# Nanobody designs against a bacterial GIY-YIG domain-containing protein

Target sequence: MYWIHRIGTFFNDEPGNYILAKEVEAGSWEAVYIGHTASLQKQLVDPEKEACAKQNGATHVHVHSTPTGESRRAAEQIDLVAKWRPVCNE

Starting nanobody, numbered sequentially along the chain: QVQLQESGGGLVQAGGSLRLSCKASGITDEIYITTWYRQAPGKERELVALIFRGGNAGTVDSVKGRFTISRDNVQNTVYLEMNNLKPEDTAVYYCNAYVQALRREYWGQGTQVTVSS

Folding the sequences together gives this model.
Amino acid sequence: MYWIHRIGTFFNDEPGNYILAKEVEAGSWEAVYIGHTASLQKQLVDPEKEACAKQNGATHVHVHSTPTGESRRAAEQIDLVAKWRPVCNE
Amino acid sequence: QVQLQESGGGLVQAGGSLRLSCKASGITDEIYITTWYRQAPGKERELVALIFRGGNAGTVDSVKGRFTISRDNVQNTVYLEMNNLKPEDTAVYYCNAYVQALRREYWGQGTQVTVSS
């Protein structure tokens, strides 16, 4: 289950998966960048991807705390990328 | 607009290797993501691997370390190298190309991989 927050929201220091998204209509979202991290509290680690996401209108982050290992988080990211085709993930 | 042709499937013994090819034609420089899926009899189609136009790539956990996805831009071909094959890898393998500018995906016809024990 993914939780929706504005970009810049403080998170507990947990591992997780995230989607940087823009609202295209009320309640409808477009995925701009999809990643995973060992620490949801830290800033997105890739400045180029963060810049791409801002340029493409991302305003919110959708998060899912995934305390399982990095391999599981990477697999979830690949599944989300295949489904949502985000513009900033190349 | 984009046509995809898979090849390289066949019958192989467990522990063996195959290399699948997905050759693209048409507006191939517009392909943003190329993805391999597979579908075993009686199961839903599942993701195997993907590669972005920029070269970033990934595989699902169940094939990590055994399968590698790569691309040859001169031949407009995406490869899936499958090593240490297991009977559970038996499936029809499908190539999918996503063109971001059109927000459209294109599918190949599939190629059968059968791994005998």

All structures and effects on binding described here are computed, not measured.

## Leucine 50 to phenylalanine, tyrosine 98 to phenylalanine

Mutating these CDR2 and CDR3 positions decreases predicted affinity relative to the starting nanobody, the first reference. There, Leu50 rests on the target's helical residues Ile78, Val81 and Ala82, and Tyr98 lies against target Arg85. The variant cannot be placed reliably, so added bulk at 50 and the missing hydroxyl at 98 are both possible causes. The reference stays.

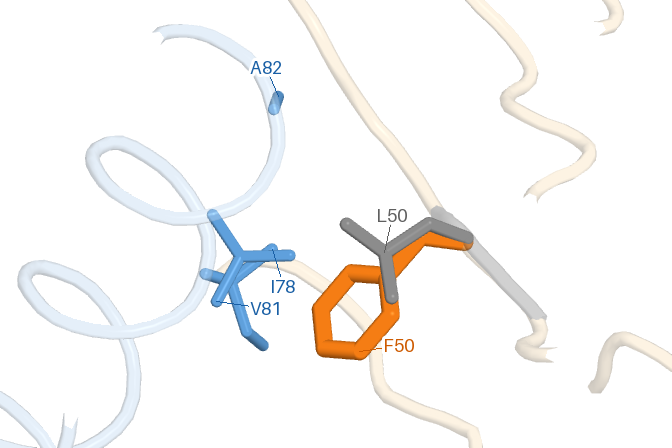
Leucine 50 to phenylalanine, overlaid on the reference pose, with the old side chain gray, the new one orange and target Ile78, Val81 and Ala82 blue. These views use one predicted model apiece and draw its polar contacts as dashes; a bond that most other predictions lack is treated as absent in the text.

## Threonine 59 to phenylalanine

With phenylalanine at this CDR2 position, the predicted effect is positive. Both the small polar threonine and the aromatic ring only graze target Ile78, so the contacts do not explain the gain. This design becomes the reference, carrying Phe59 forward.

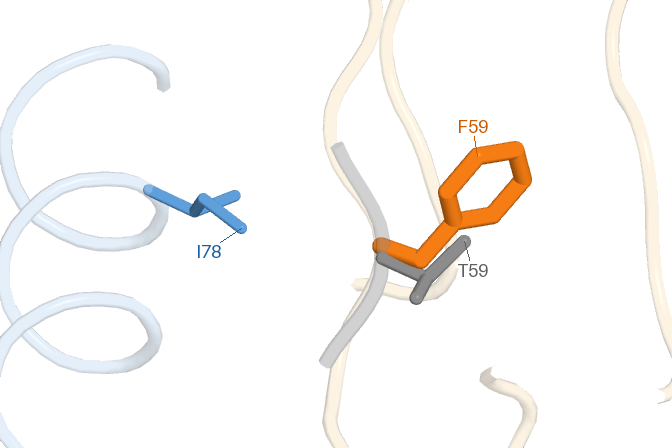
Threonine 59 to phenylalanine, beside target Ile78.

## Isoleucine 33 to aspartate, leucine 50 to tyrosine

Predicted affinity decreases sharply with these CDR1 and CDR2 mutations. In the reference, Ile33 leans on target Arg85 and Leu50 on Ile78 and Ala82. Aspartate might in principle pair with the arginine, but no dependable complex emerges. Losing a nonpolar side chain at 33, or crowding the helix with a ring at 50, could be responsible. Neither mutation is kept.

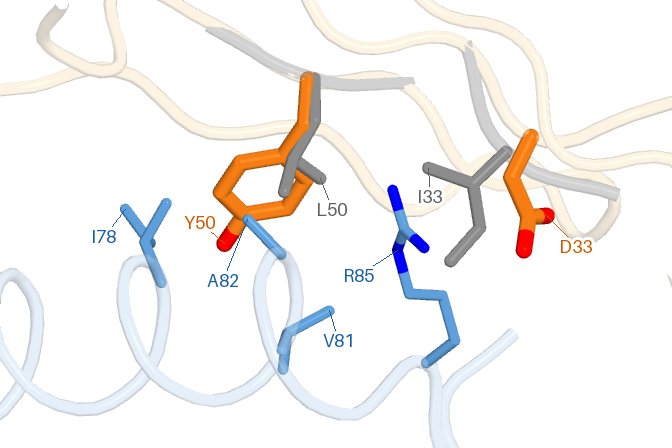
Isoleucine 33 to aspartate and leucine 50 to tyrosine, overlaid on the reference pose near target Ile78, Val81, Ala82 and Arg85.

## Tyrosine 32 to leucine

This CDR1 mutation has a strongly negative predicted effect. Tyr32 hydrogen-bonds to the target backbone at Pro86, Val87 and Glu90, and also lies against the latter two residues. Leucine is shorter and has no side-chain hydrogen-bonding group, and the binding mode becomes uncertain. This particular reference, which is retained, seems to depend on tyrosine's reach or polar tip.

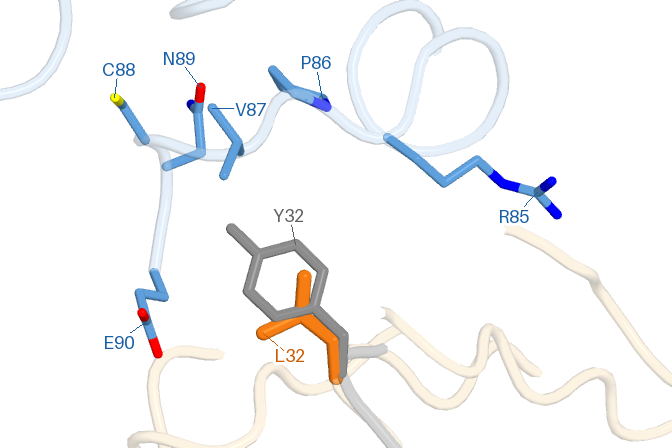
Tyrosine 32 to leucine, overlaid on the reference pose along target Arg85 to Glu90.

## Arginine 103 to histidine

Histidine at this CDR3 position brings a large decrease in predicted affinity. Arg103 forms a salt bridge with Glu30 on a target strand. Histidine is shorter and mostly uncharged at neutral pH, so it probably cannot sustain that pairing, although the modelled complex is too uncertain to show this. Arg103 stays.

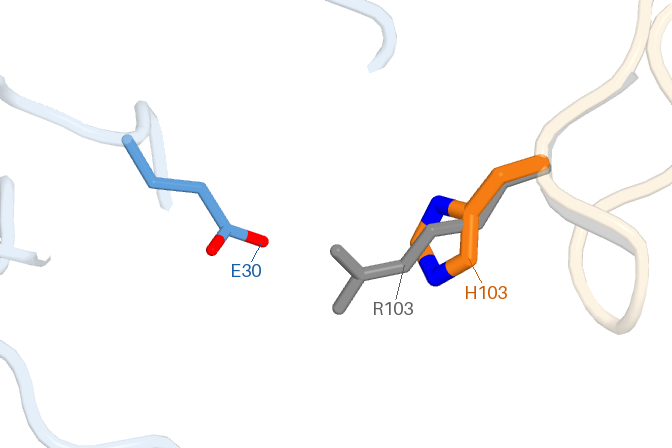
Arginine 103 to histidine, overlaid on the reference pose near target Glu30.

## Glutamine 100 to valine

The predicted effect of this CDR3 mutation is strongly negative. Gln100 sits against target Val87, and the variant has no well-defined placement. Although valine matches its neighbour's hydrophobicity, it is short and branches close to the backbone, which may cost reach or disturb the loop. The reference is unchanged.

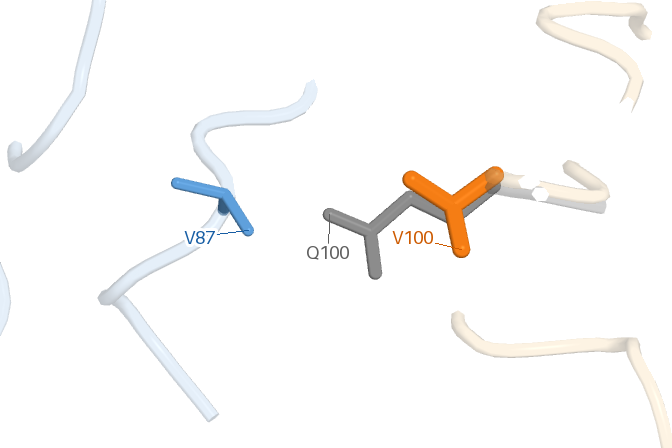
Glutamine 100 to valine, overlaid on the reference pose near target Val87.

## Tyrosine 32 to methionine, tyrosine 98 to tryptophan

Replacing both tyrosines, in CDR1 and CDR3, decreases predicted affinity steeply. Methionine cannot reproduce Tyr32's hydrogen bonds to the target backbone, while tryptophan puts a larger ring where Tyr98 meets target Arg85. With no trustworthy model of the complex, the two effects cannot be separated, and both mutations are dropped.

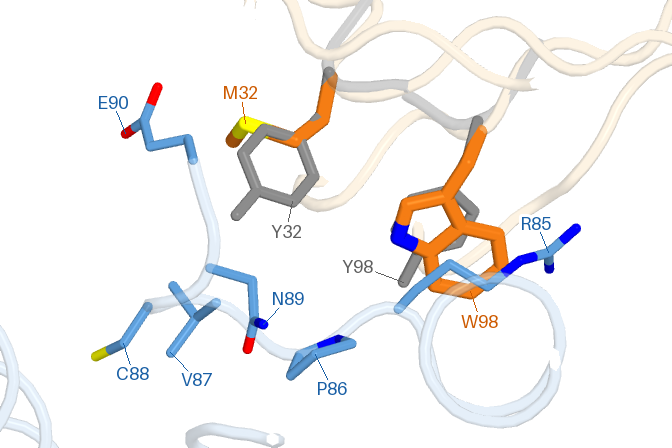
Tyrosine 32 to methionine and tyrosine 98 to tryptophan, overlaid on the reference pose along target Arg85 to Glu90.

## Isoleucine 33 to arginine, glutamate 105 to leucine

For this CDR1 and CDR3 pair, the predicted effect is heavily negative. Both original residues meet target Arg85, Ile33 through nonpolar contact and Glu105 through a salt bridge. The mutations add a positive charge and remove a negative one, so electrostatics may explain why the variant finds no reliable position. The reference stands.

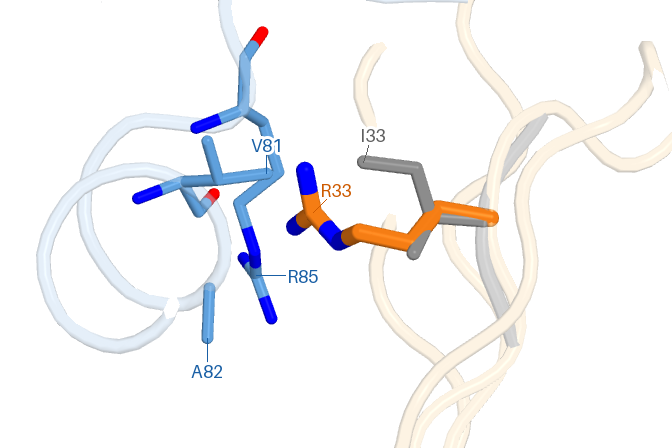
Isoleucine 33 to arginine, overlaid on the reference pose near target Val81, Ala82 and Arg85.

## Isoleucine 33 to leucine, glycine 58 to glutamine

Predicted affinity increases greatly with these CDR1 and CDR2 mutations. Gly58 only skims target Ile78, whereas Gln58 has a side chain to lay against it. Leu33 trades isoleucine's firm contact with target Arg85 for light contacts with Val81, Ala82 and Arg85. Better coverage of the helix is a plausible reason, though neither mutation is tested alone. Both enter the new reference.

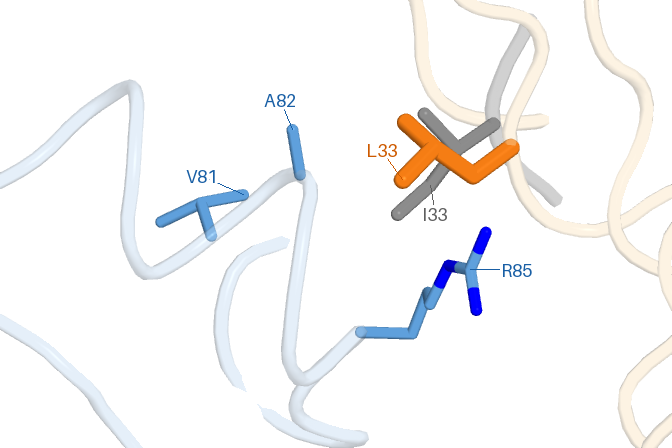
Isoleucine 33 to leucine, near target Val81, Ala82 and Arg85.

## Tyrosine 98 to phenylalanine, arginine 103 to methionine, glutamate 105 to glutamine

Together these CDR3 mutations produce a marked decrease in predicted affinity. They remove the charges behind two salt bridges, Arg103 to target Glu30 and Glu105 to target Arg85, along with Tyr98's hydroxyl. The complex is no longer well defined, suggesting that similar shapes may not substitute for the charged groups. None is carried forward.

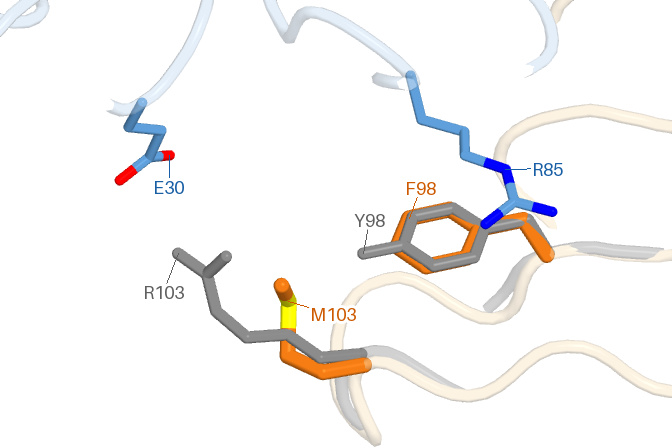
Tyrosine 98 to phenylalanine and arginine 103 to methionine, overlaid on the reference pose near target Glu30 and Arg85.

## Arginine 53 to histidine, tyrosine 98 to glutamine, arginine 103 to valine

This design, altered in CDR2 and CDR3, has a strongly negative predicted effect. In the reference, Arg53 and Arg103 form salt bridges with target Glu90 and Glu30 respectively, and Tyr98 flanks target Arg85. Giving up both charges and the ring leaves no credible binding mode, with each loss a possible contributor. The reference holds.

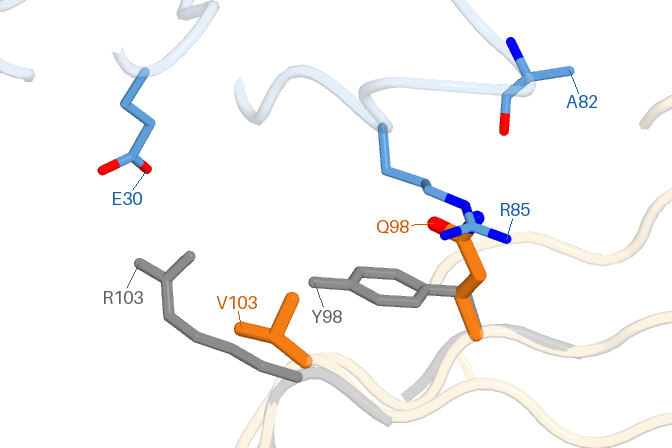
Tyrosine 98 to glutamine and arginine 103 to valine, overlaid on the reference pose near target Glu30, Ala82 and Arg85.

## Valine 99 to isoleucine

Predicted affinity is essentially unchanged by this CDR3 mutation. Neither side chain makes a consistent contact with the target, so the extra carbon presumably has nothing there to engage. The reference keeps Val99.

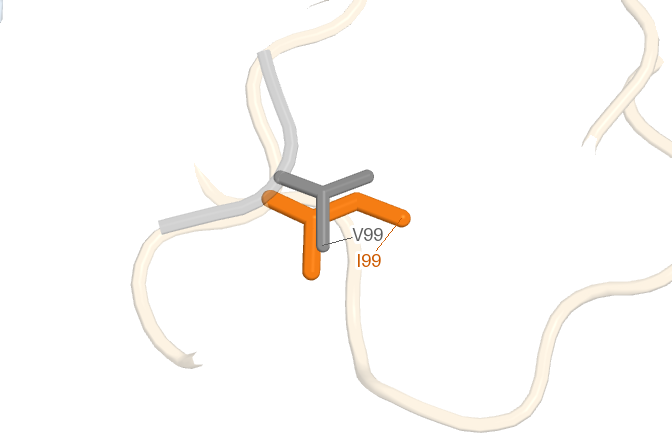
Valine 99 to isoleucine, with no target residue close enough to draw.

## Tyrosine 32 to phenylalanine

Removing this CDR1 hydroxyl has a roughly neutral predicted effect. Tyr32's hydrogen bonds to the backbone of target Pro86 and Val87 disappear, but Phe32 still lies against Pro86, Val87 and Glu90 and adds Arg85. The binder's Leu33 also settles against Arg85. Nonpolar contact appears to compensate for the hydrogen bonds here, but with no gain, Tyr32 stays.

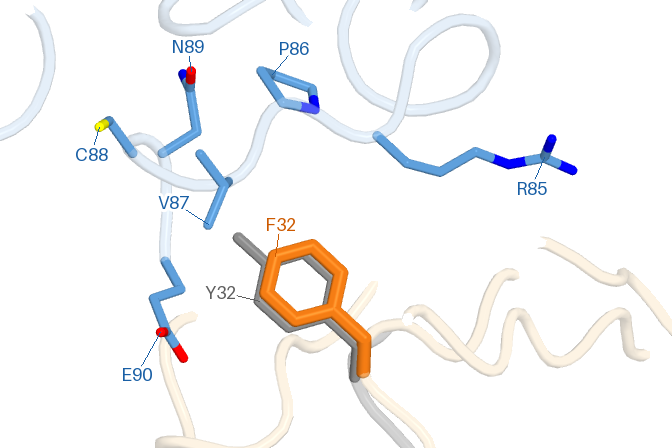
Tyrosine 32 to phenylalanine, along target Arg85 to Glu90.

## Glutamine 58 to leucine

Leucine at this CDR2 position decreases predicted affinity substantially. Leu58 keeps glutamine's contact with target Ile78 and adds Val81, yet the binder's Arg103 loses its salt bridge to target Glu30. The extra hydrophobic contact may shift the nanobody at the expense of that pairing. Gln58 is retained.

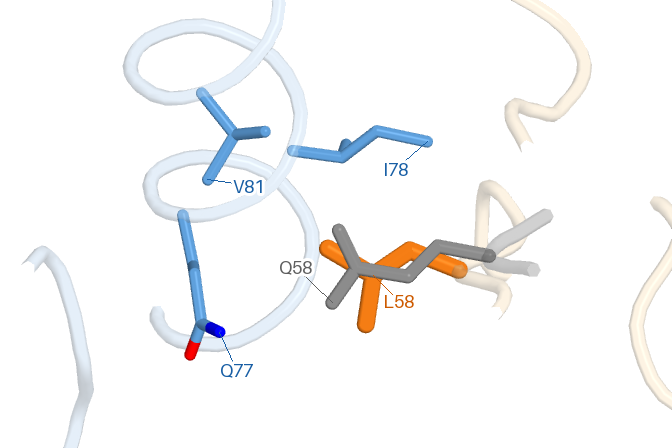
Glutamine 58 to leucine, near target Gln77, Ile78 and Val81.

## Arginine 53 to leucine, phenylalanine 59 to arginine

The predicted effect of these CDR2 mutations is strongly negative. Arg53 rests against target Glu90 and forms a salt bridge with it, while Leu53 only brushes it. Arg59, like Phe59, hardly reaches target Ile78. Elsewhere the binder's Leu33 gains contact with target Arg85, but Arg103 separates from target Glu30. The two lost salt bridges are a likely cost, though neither mutation is isolated. The reference remains.

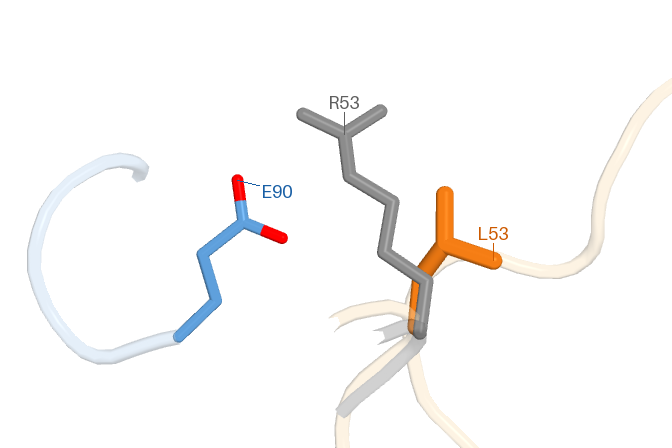
Arginine 53 to leucine, beside target Glu90.

## Glutamate 30 to proline, tyrosine 32 to leucine, glutamine 100 to histidine

With two mutations in CDR1 and one in CDR3, predicted affinity increases. His100 sits firmly against target Val87, which Gln100 only grazes in the reference. Leu32 gives up tyrosine's backbone hydrogen bonds and its contact with target Pro86, but keeps Val87 and Glu90. The binder's position 30 has no consistent target contact as glutamate or proline, although proline may stiffen CDR1.

Elsewhere, Leu33 meets target Arg85 more closely and the backbone of Gly54 hydrogen-bonds to target Glu90, while Arg103 comes near the like-charged target Lys22. Leu32 is strongly unfavorable in design 4, so its effect seems to depend on the surrounding sequence. No single mutation can be credited, and all three pass into the new reference.

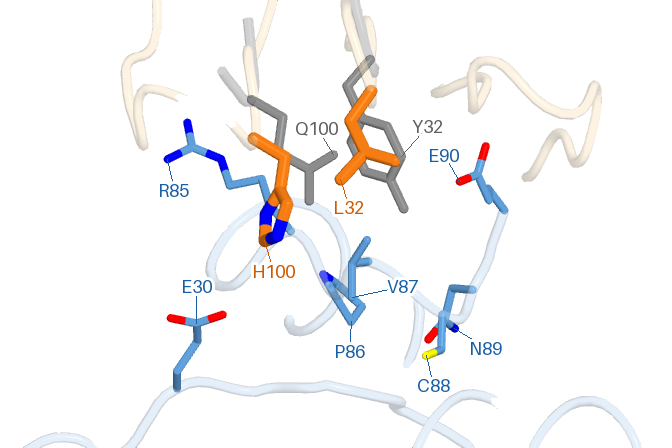
Tyrosine 32 to leucine and glutamine 100 to histidine, with target Glu30 and Arg85 to Glu90.

## Leucine 50 to phenylalanine, asparagine 96 to alanine

Predicted affinity decreases sharply for this CDR2 and CDR3 pair, and the variant cannot be positioned with confidence. Leu50 covers target Ile78, Val81 and Ala82, while Asn96 makes only slight contact with target Arg85. Each design with a ring at 50 fares worse, which suggests limited room against the helix, but each also carries another mutation. The reference is kept.

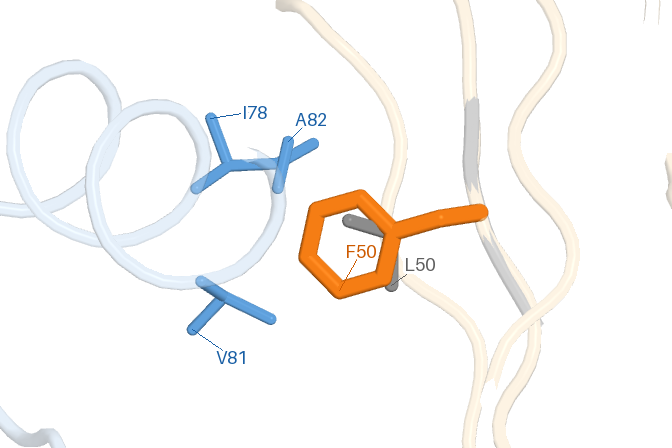
Leucine 50 to phenylalanine, overlaid on the reference pose near target Ile78, Val81 and Ala82.

## Leucine 32 to methionine, leucine 33 to tyrosine, phenylalanine 59 to glutamate

These CDR1 and CDR2 mutations have a large negative predicted effect. Leu32 normally contacts target Val87 and Glu90, Leu33 contacts Arg85, and Phe59 lies at the edge of Ile78. No reliable complex forms in the model. Greater flexibility at 32, bulk at 33 or charge at 59 could each contribute, and none is adopted.

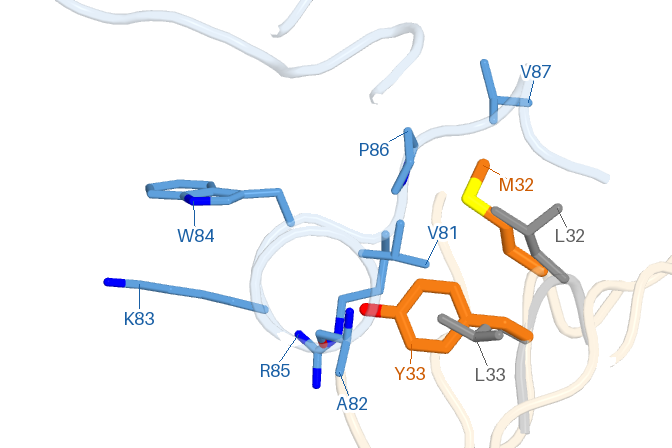
Leucine 32 to methionine and leucine 33 to tyrosine, overlaid on the reference pose along target Val81 to Val87.

## The best design and what the target favors

Design 16 is the best overall, with a confidently modelled interface and much higher predicted affinity than the start. It carries Pro30, Leu32, Leu33, Gln58, Phe59 and His100.

Final sequence: QVQLQESGGGLVQAGGSLRLSCKASGITDPILLTTWYRQAPGKERELVALIFRGGNAQFVDSVKGRFTISRDNVQNTVYLEMNNLKPEDTAVYYCNAYVHALRREYWGQGTQVTVSS

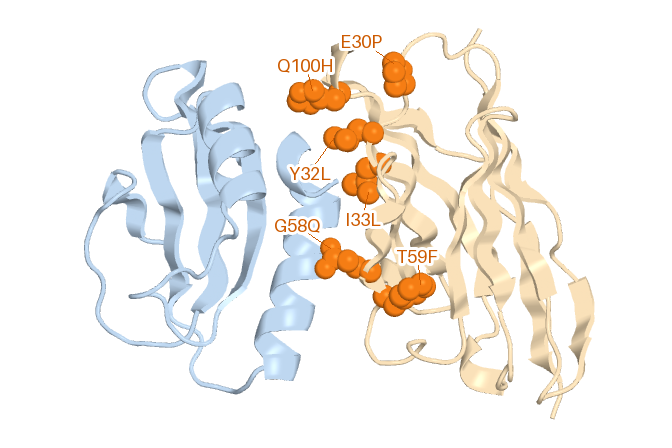
The final complex, with the target pale blue, the nanobody pale orange and side chains that differ from the start as orange spheres.

On the target's Ile78, Val81 and Ala82 patch, the predictions favor moderately sized aliphatic residues: framework Leu47 and CDR2 Leu50. Glutamine is preferred to leucine at 58, and phenylalanine to threonine at 59. Binder Phe52 bridges from this patch to target Pro86, Asn89 and Glu90. Hydrogen bonds from Gly54, Asn56 and Asp61 reach target Glu90, the Asn89 backbone and Ser71 respectively. These four binder positions are never varied.

Around target Arg85, the favored arrangement is an aliphatic residue at 33, tyrosine at 98 and a negative charge at 105, though this evidence comes from combined mutations. Target Val87 is covered by the binder's Leu32 and His100. Position 32 accepts tyrosine or phenylalanine in one background, and leucine is tolerated only in the combination that includes Pro30 and His100.

The predictions also favor keeping Arg103 paired with target Glu30, despite nearby Lys22, and retaining Arg53, although its salt bridge is not among the final design's contacts. They weigh against rings at 50, charged or bulky residues at 33, valine at 100, and added hydrophobic contact that comes at the cost of a salt bridge.